# Designing a minibinder for a Microbacterium DUF4304 protein

The target is a DUF4304 domain-containing protein from Microbacterium.

Target sequence: MPRVTAQSRYDELLTGFVAPALREHGWRGSRGRFTRRSEDISEKIEFQKSRASSAQTVLFRINRYRTCNATNEPIPQDDAPVEDRWLMISVADDFDPEPVVEQVLEGLRGLGALTSADEPGGAE

Starting minibinder: MSESEKKIEKAHQEVLKELDAFLEKGKITIKENMKFLIKQAKKFTKVAVKQGKPNVEKYRKKFLKKLKKAKTKQEQHIALVEFQEKVLSN

In silico complex, binder last:
Amino acid sequence: MPRVTAQSRYDELLTGFVAPALREHGWRGSRGRFTRRSEDISEKIEFQKSRASSAQTVLFRINRYRTCNATNEPIPQDDAPVEDRWLMISVADDFDPEPVVEQVLEGLRGLGALTSADEPGGAE
Amino acid sequence: MSESEKKIEKAHQEVLKELDAFLEKGKITIKENMKFLIKQAKKFTKVAVKQGKPNVEKYRKKFLKKLKKAKTKQEQHIALVEFQEKVLSN
């Protein structure tokens, strides 16, 4: 039988769920790196894979960066602190890909990534 | 990479190999997973402390607290990753 790997599940998460959801809201990119530009702000979302990833597990976190278009300076974070939280995909028996997808999409919503680029701080 | 950093990285890679072998067994309980991760954290801690990394035992104590509160094997493994990432980046 073909064997599902943690890497293949991570790739499916990115290509099958993350990329389509972000592209619906004006983001461009692939392979865990996405950008979006509005009139005032340029944004980047990066899916950062952990050094602790292995053949059986992929651990990752979602980073967001914003830059003011007029100054090219980073915009300081002025929301509640982004949790320094790693997420995991594993091929272990009780791993369920559906909860990880939901966790990631909720995380993207909390970052305002799944709202219009013209709507600052879209989710509250 | 210094010799010290190479030894810590080697210990980190050994933990990853042990994790893969452990997960290959399948049908692992939360308690079995917790015991395994405590053992791996001890092995990694021993190397990191010997190589002079600061605050390793403090990070391990935080790992143990998170491990005890974890409700899933996923949360348990994430706790170990947080510990290792803090030591490696320190």
């Amino acid at each position: 039988m073909p064997r599902v790997t943690a890497q293949s599940r991570y790739d499916e998460l990115l290509t099958g769920f993350v990329a389509p959801a972000l592209r619906e809201h004006g983001w461009r990119g692939s392979r865990g790196r996405f950008t979006r530009r509005s009139e005032d702000i340029s944004e980047k979302i990066e899916f950062q894979k952990s050094r602790a990833s292995s053949a059986q597990t992929v651990l990752f976190r979602i980073n967001r960066y914003r830059t003011c278009n007029a100054t090219n300076e980073p915009i300081p974070q002025d929301d509640a602190p982004v949790e320094d939280r790693w997420l995991m995909i594993s091929v272990a028996d009780d791993f369920d890909p559906e909860p990880v997808v939901e966790q990631v999409l909720e995380g993207l919503r909390g970052l305002g990534a799944l709202t219009s680029a013209d709507e600052p701080g879209g989710a509250e | 990479m210094s010799e010290s950093e190479k030894k810590i990285e080697k210990a980190h890679q050994e933990v990853l190999k042990e994790l893969d072998a452990f997960l290959e067994k399948g049908k692992i309980t939360i308690k079995e997973n917790m015991k395994f991760l405590i053992k791996q954290a001890k092995k990694f801690t021993k190397v990191a402390v010997k190589q002079g990394k600061p605050n390793v035992e403090k990070y391990r104590k935080k790992f143990l607290k998170k491990l005890k509160k974890a409700k899933t094997k996923q949360e348990q493994h994430i706790a170990l990753v947080e510990f290792q990432e803090k030591v490696l980046s320190n």

All structures and binding outcomes here are computational predictions, and none has been measured.

## Round 1: D20F/E24Q/K27D

D20F/E24Q/K27D is expected to reduce affinity. The mutations remove two acids from binder helix 1 and reverse a charge in the following loop. Neither the starting design nor the variant docks convincingly, so contacts cannot explain the loss, and the start remains the parent sequence.

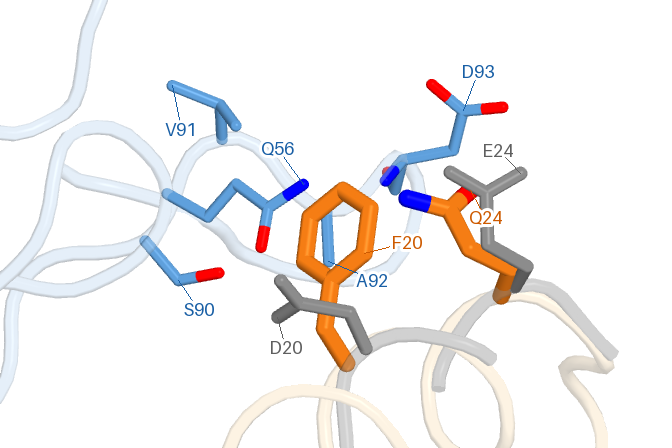
D20F and E24Q near target Q56, A92 and D93, with the old binder laid onto the new pose; old side chains are gray, new ones orange and target residues blue. Only one of the repeated predictions is pictured each time, with dashes for its possible hydrogen bonds; the text goes by what most predictions agree on, which may be fewer bonds.

## Round 2: K73L/Q74R

K73L/Q74R, in helix 4, is predicted to be tolerated. Where the parent sequence has no reliable placement, the variant sets L73 against target D94 and F95. Its R74 forms a salt bridge with target E98 and hydrogen bonds to the backbone of M88 and D96. These plausible contacts bring no clear predicted gain, and neither mutation is kept.

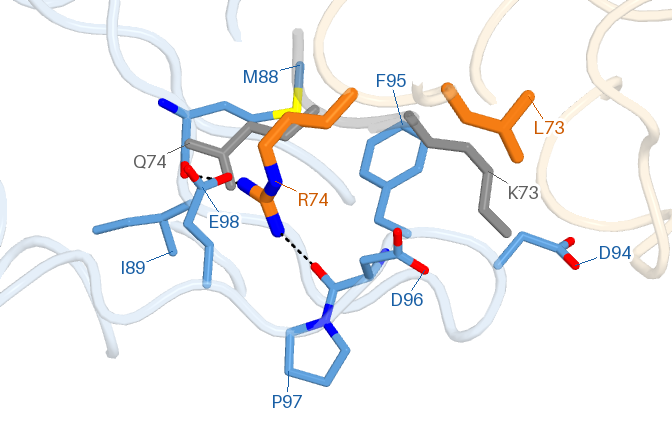
K73L and Q74R beside target M88, D94, F95, D96 and E98.

## Round 3: I78L/L88Q

The pair I78L/L88Q is predicted to be damaging. One mutation reshapes a hydrophobic side chain in helix 4, and the other makes one polar. With no dependable binding mode before or after, the cause is unclear, and both are dropped.

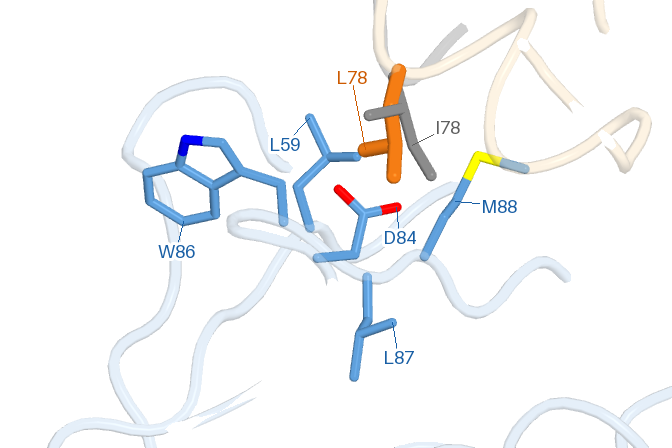
I78L near target L59, W86, L87 and M88.

## Round 4: E9Q/V81I

Lower affinity is expected from E9Q/V81I. It neutralizes an acid in helix 1 and adds a carbon to a β-branched residue in helix 4. The docking stays uncertain and offers no explanation, and the parent sequence stands.

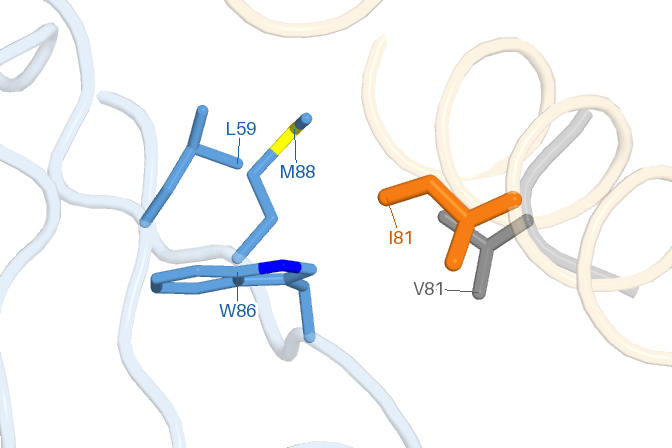
V81I near target L59, W86 and M88, with the old binder laid onto the new pose.

## Round 5: K73Q/I78A

K73Q/I78A is expected to reduce affinity and is set aside. Helix 4 loses a positive charge and most of a hydrophobic side chain. Either could matter, but there is no trustworthy interface in which to judge them.

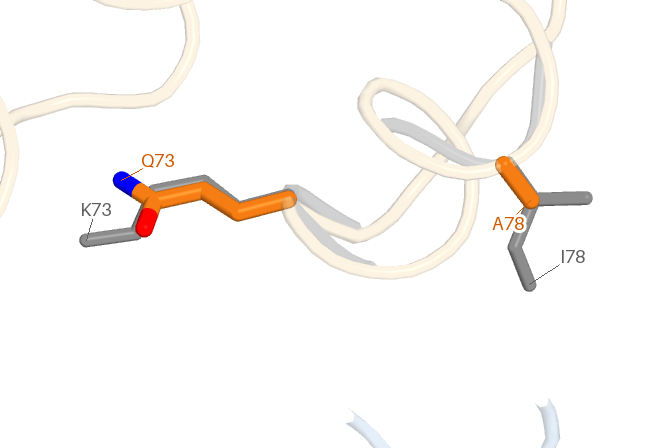
K73Q and I78A, with the old binder laid onto the new pose and no target residue close enough to draw.

## Round 6: E9Y/Q74E

For E9Y/Q74E, the predicted effect is damaging. An aromatic ring replaces the acid at binder position 9, while position 74 gains a negative charge. The binder still finds no settled position, and the pair is discarded.

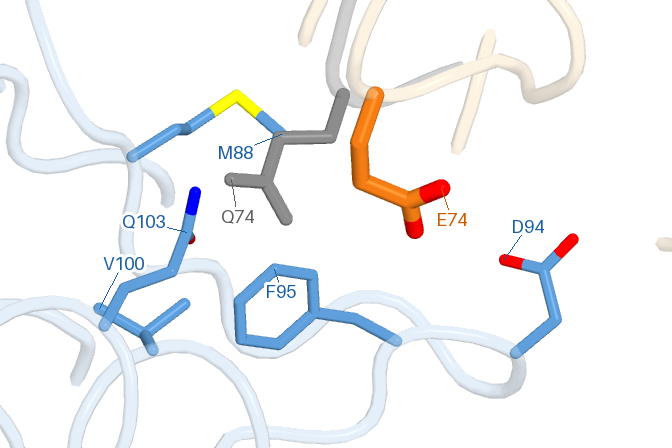
Q74E near target M88, D94 and F95.

## Round 7: K27D/Q74D

K27D/Q74D is expected to reduce affinity, leaving the parent sequence unchanged. Both acids tried at binder position 74 now belong to poorer variants. Repulsion from target D96 and E98, which R74 reaches in round 2, is one possibility, but neither acid is tested alone or reliably placed.

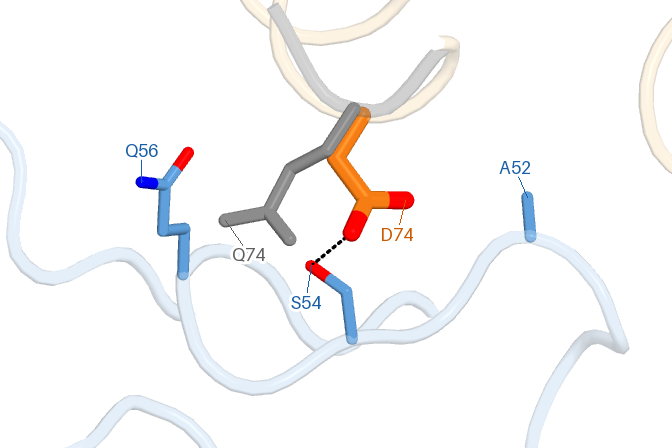
Q74D near target A52, S54 and Q56, with the old binder laid onto the new pose.

## Round 8: L80F

L80F is expected to enhance affinity, and the variant becomes the parent sequence. The design now adopts a defined binding mode, with helices 1 and 4 against the target. Yet F80, in helix 4, makes no persistent target contact. The benefit is therefore probably indirect, perhaps because the larger ring steadies the binder's own helices.

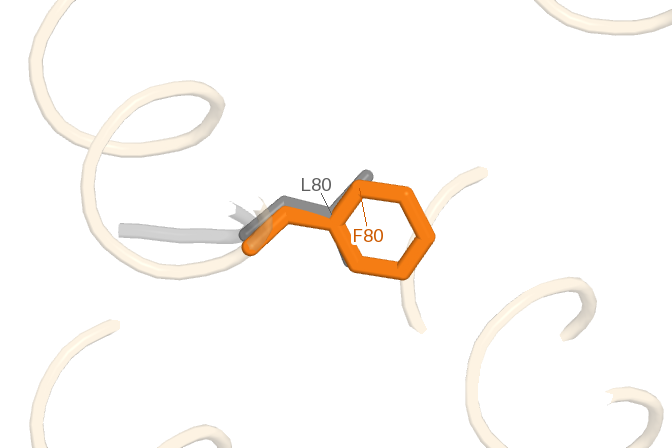
L80F, with no target residue close enough to draw.

## Round 9: D20Q/E24K

D20Q/E24K is predicted to be severely damaging. In the parent sequence, D20 hydrogen bonds to target S54 and the backbone of A55 and Q56, while E24 only grazes Q56. The variant loses its defined binding mode and is rejected. A short carboxylate seems well suited to accepting hydrogen bonds from this loop, although the charge reversal at binder position 24 may also contribute.

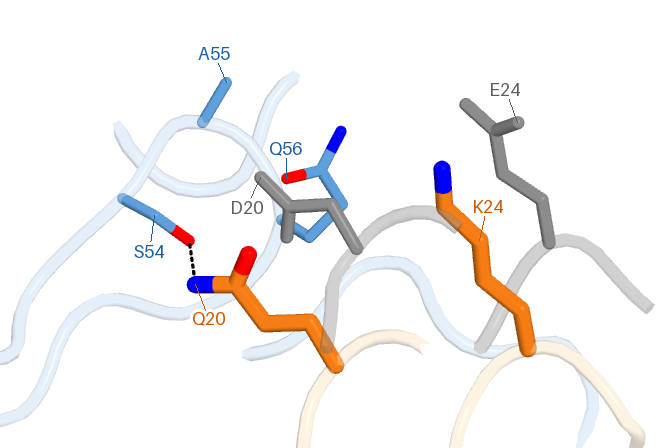
D20Q and E24K beside target S54, A55 and Q56.

## Round 10: E24K/H77W

A drop in affinity is expected with E24K/H77W. Binder H77 originally rests against target M88 and F95, but the variant cannot be placed reliably. Tryptophan may fit that space poorly, though E24K is also present, as in the previous round. Neither is retained.

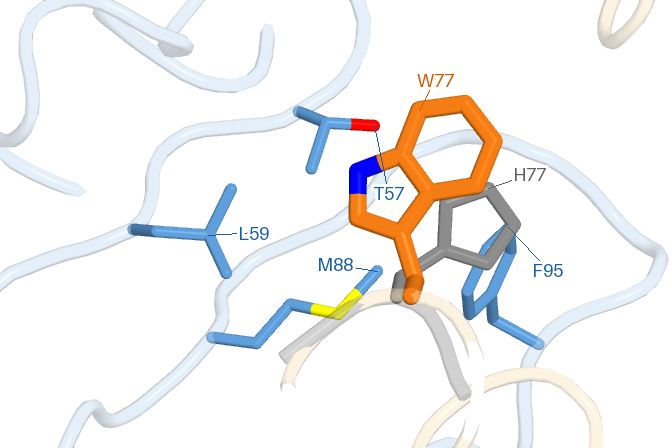
H77W near target T57, L59, M88 and F95.

## Round 11: H77V/E82I

H77V/E82I is predicted to be damaging, so the parent sequence stays. The contacts of binder H77 with target M88 and F95, and of binder E82 with target W86, give way to uncertain docking. Histidine may suit position 77 better than either a larger or a smaller residue, but both replacements come with a second mutation.

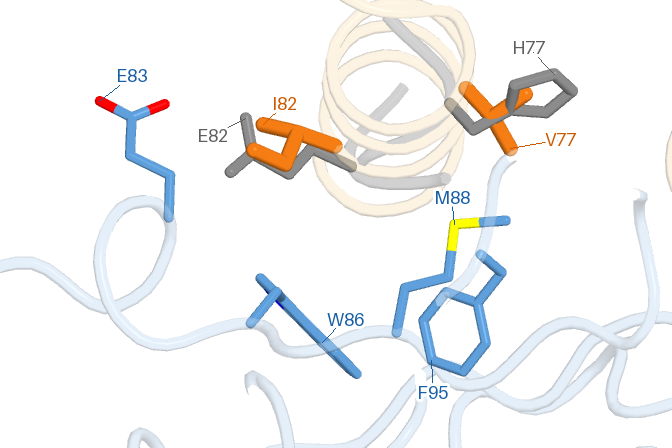
H77V and E82I near target E83, W86, M88 and F95.

## Round 12: Q74N/E82V

Q74N/E82V is predicted to be advantageous, and both mutations are carried forward. Binder N74 keeps the contact that glutamine makes with target M88, adds F95, and hydrogen bonds to E98 and the D96 backbone. A neutral amide can donate hydrogen bonds here without charge repulsion.

Binder position 82 shifts from target W86 to D84. Elsewhere, binder H77 gains target L59, while binder I78 loses target M88. The new hydrogen bonds are a plausible source of the gain, but neither mutation is isolated.

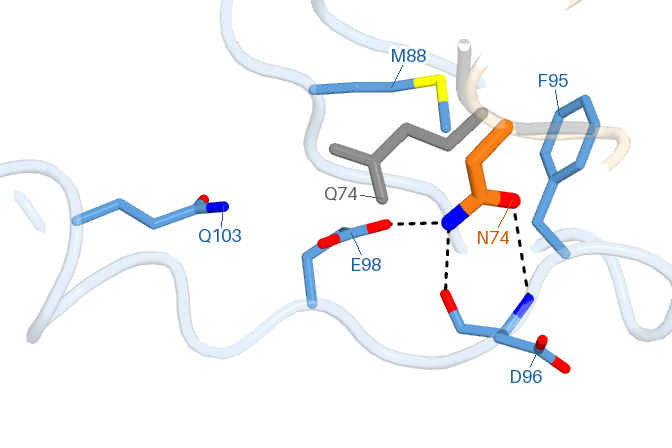
Q74N beside target M88, F95, D96 and E98.

## Round 13: I78F/V81L

I78F/V81L is expected to enhance affinity and gives the next parent sequence. Binder I78 merely brushes target L59 and W86, whereas F78 lies against both, along with L87 and M88. Position 81 keeps target L59 and trades A52 for T57 and M88. Binder V82 also gains target L59 and W86.

Together, the larger side chains appear to cover this hydrophobic patch more fully. That seems to outweigh losses in helix 1, where L16 leaves target A52, L23 leaves target A92, and the D20 backbone loses its hydrogen bond to target Q56.

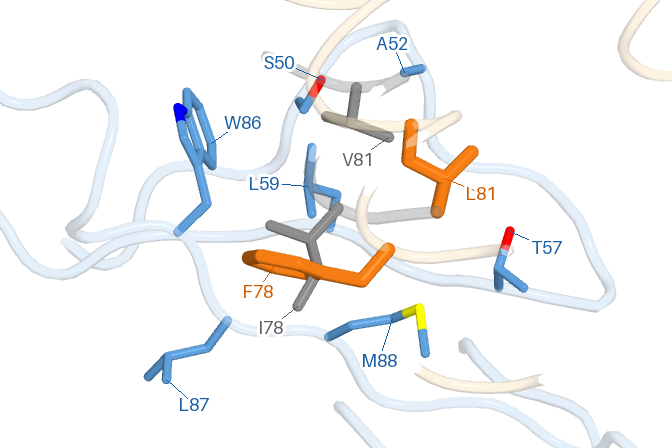
I78F and V81L with target T57, L59, W86, L87 and M88.

## Round 14: D20S/L81I/L88A

A large loss of affinity is expected from D20S/L81I/L88A, which is not kept. Three binder anchors change at once: D20 at target S54 and Q56, L81 at target T57, L59 and M88, and L88 at target R51. No convincing binding mode survives. The shorter side chains at 20 and 88 may fall short of their partners, and isoleucine may fit less well than leucine at 81, but the effects cannot be separated.

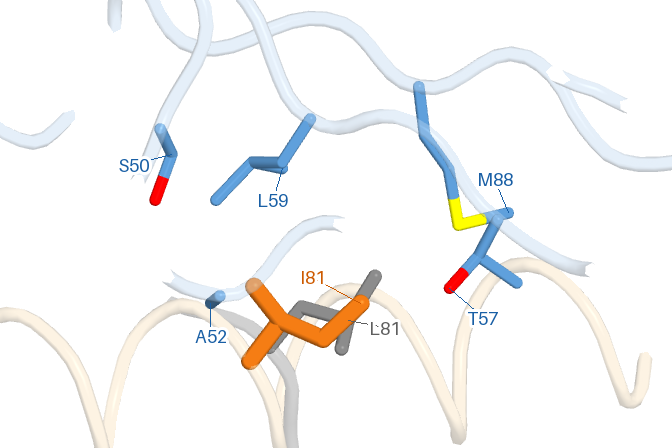
L81I near target T57, L59 and M88, with the variant laid onto the earlier design's pose.

## Round 15: H12N/I38K/Q84L

H12N/I38K/Q84L is predicted to be strongly advantageous, and all three mutations enter the parent sequence. Binder N12 preserves histidine's hydrogen bond to the target R51 backbone but gives up its packing against that residue. Position 38, in helix 2, has no lasting target contact before or after.

Binder L84 settles against target A52, which glutamine hardly reaches, and binder L16 regains its contact with A52. Two leucines around an alanine methyl group suggest better hydrophobic burial, although the credit belongs to the three mutations together.

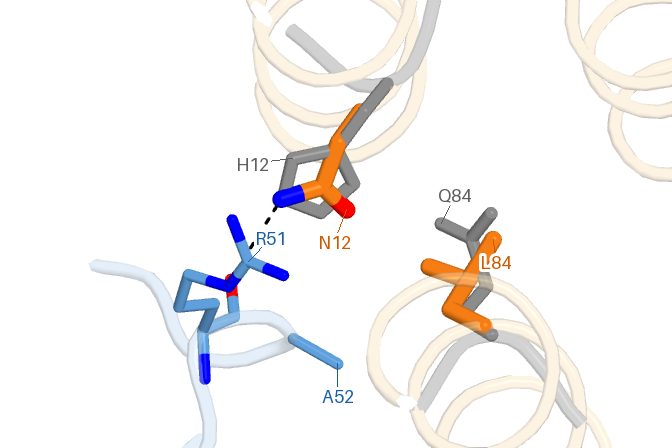
H12N and Q84L beside target R51 and A52.

## Round 16: K17S/T45V

K17S/T45V is predicted to be tolerated. Neither position 17 in helix 1 nor position 45 in helix 2 engages the target consistently, with the old residue or the new, which fits the lack of effect. The parent sequence is retained.

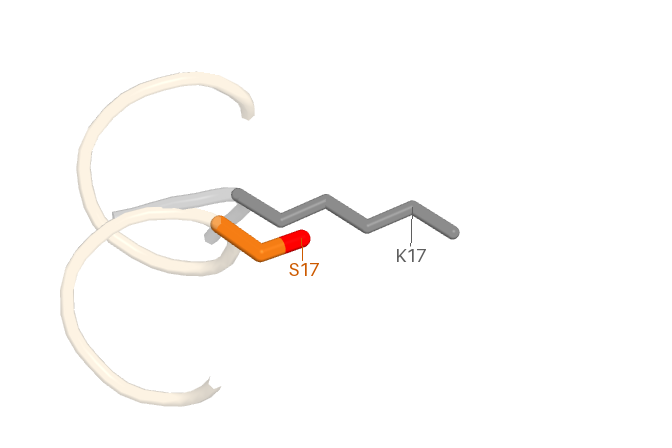
K17S, with no target residue close enough to draw.

## The resulting design

The best design is that of round 15, carrying H12N/I38K/Q74N/I78F/L80F/V81L/E82V/Q84L. Its predicted affinity is far above that of the start, and its interface is modelled with confidence.

Final sequence: MSESEKKIEKANQEVLKELDAFLEKGKITIKENMKFLKKQAKKFTKVAVKQGKPNVEKYRKKFLKKLKKAKTKNEQHFAFLVFLEKVLSN

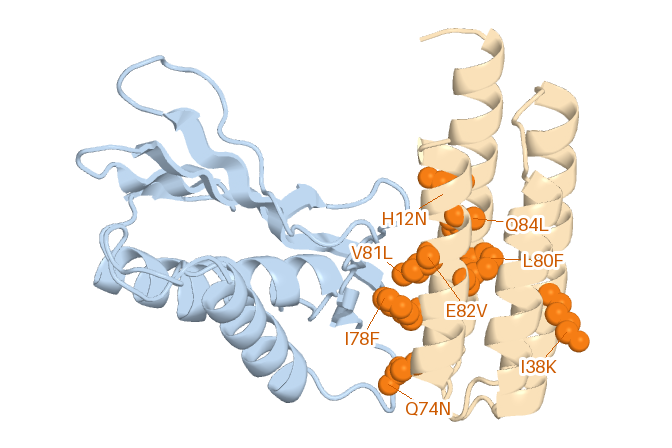
The whole final complex, with the target pale blue, the binder pale orange and side chains that differ from the start as orange spheres.

## What this target wants from a binder

The predictions favor a hydrophobic face on binder helix 4, laid across the target strands bearing T57, L59, L87 and M88 and the neighboring W86. An aromatic F78 and a leucine at 81 form its center. Beside them, binder H77 meets target M88, V82 meets L59, and N74 meets F95. Binder F80 appears to help without contacting the target.

At the target loop from S50 to Q56, the models favor a mixture of nonpolar cover and hydrogen bonding. Binder L16 and L84 cover target A52, and binder L88 lies against target R51. Binder N12 hydrogen bonds to the target R51 backbone, D20 to S54, E24 to Q56, and E85 to S50. Salt bridges from binder E9 to target R51 and binder K73 to target D93 complete the interface.

The predictions argue against replacing the binder's D20, E9 or H77, reversing the charge at 24, placing an acid at 74, using isoleucine at 81, or giving up the leucine at 88. Each warning comes from combined mutations, some in designs with uncertain docking, so it is a guide rather than a rule for that position.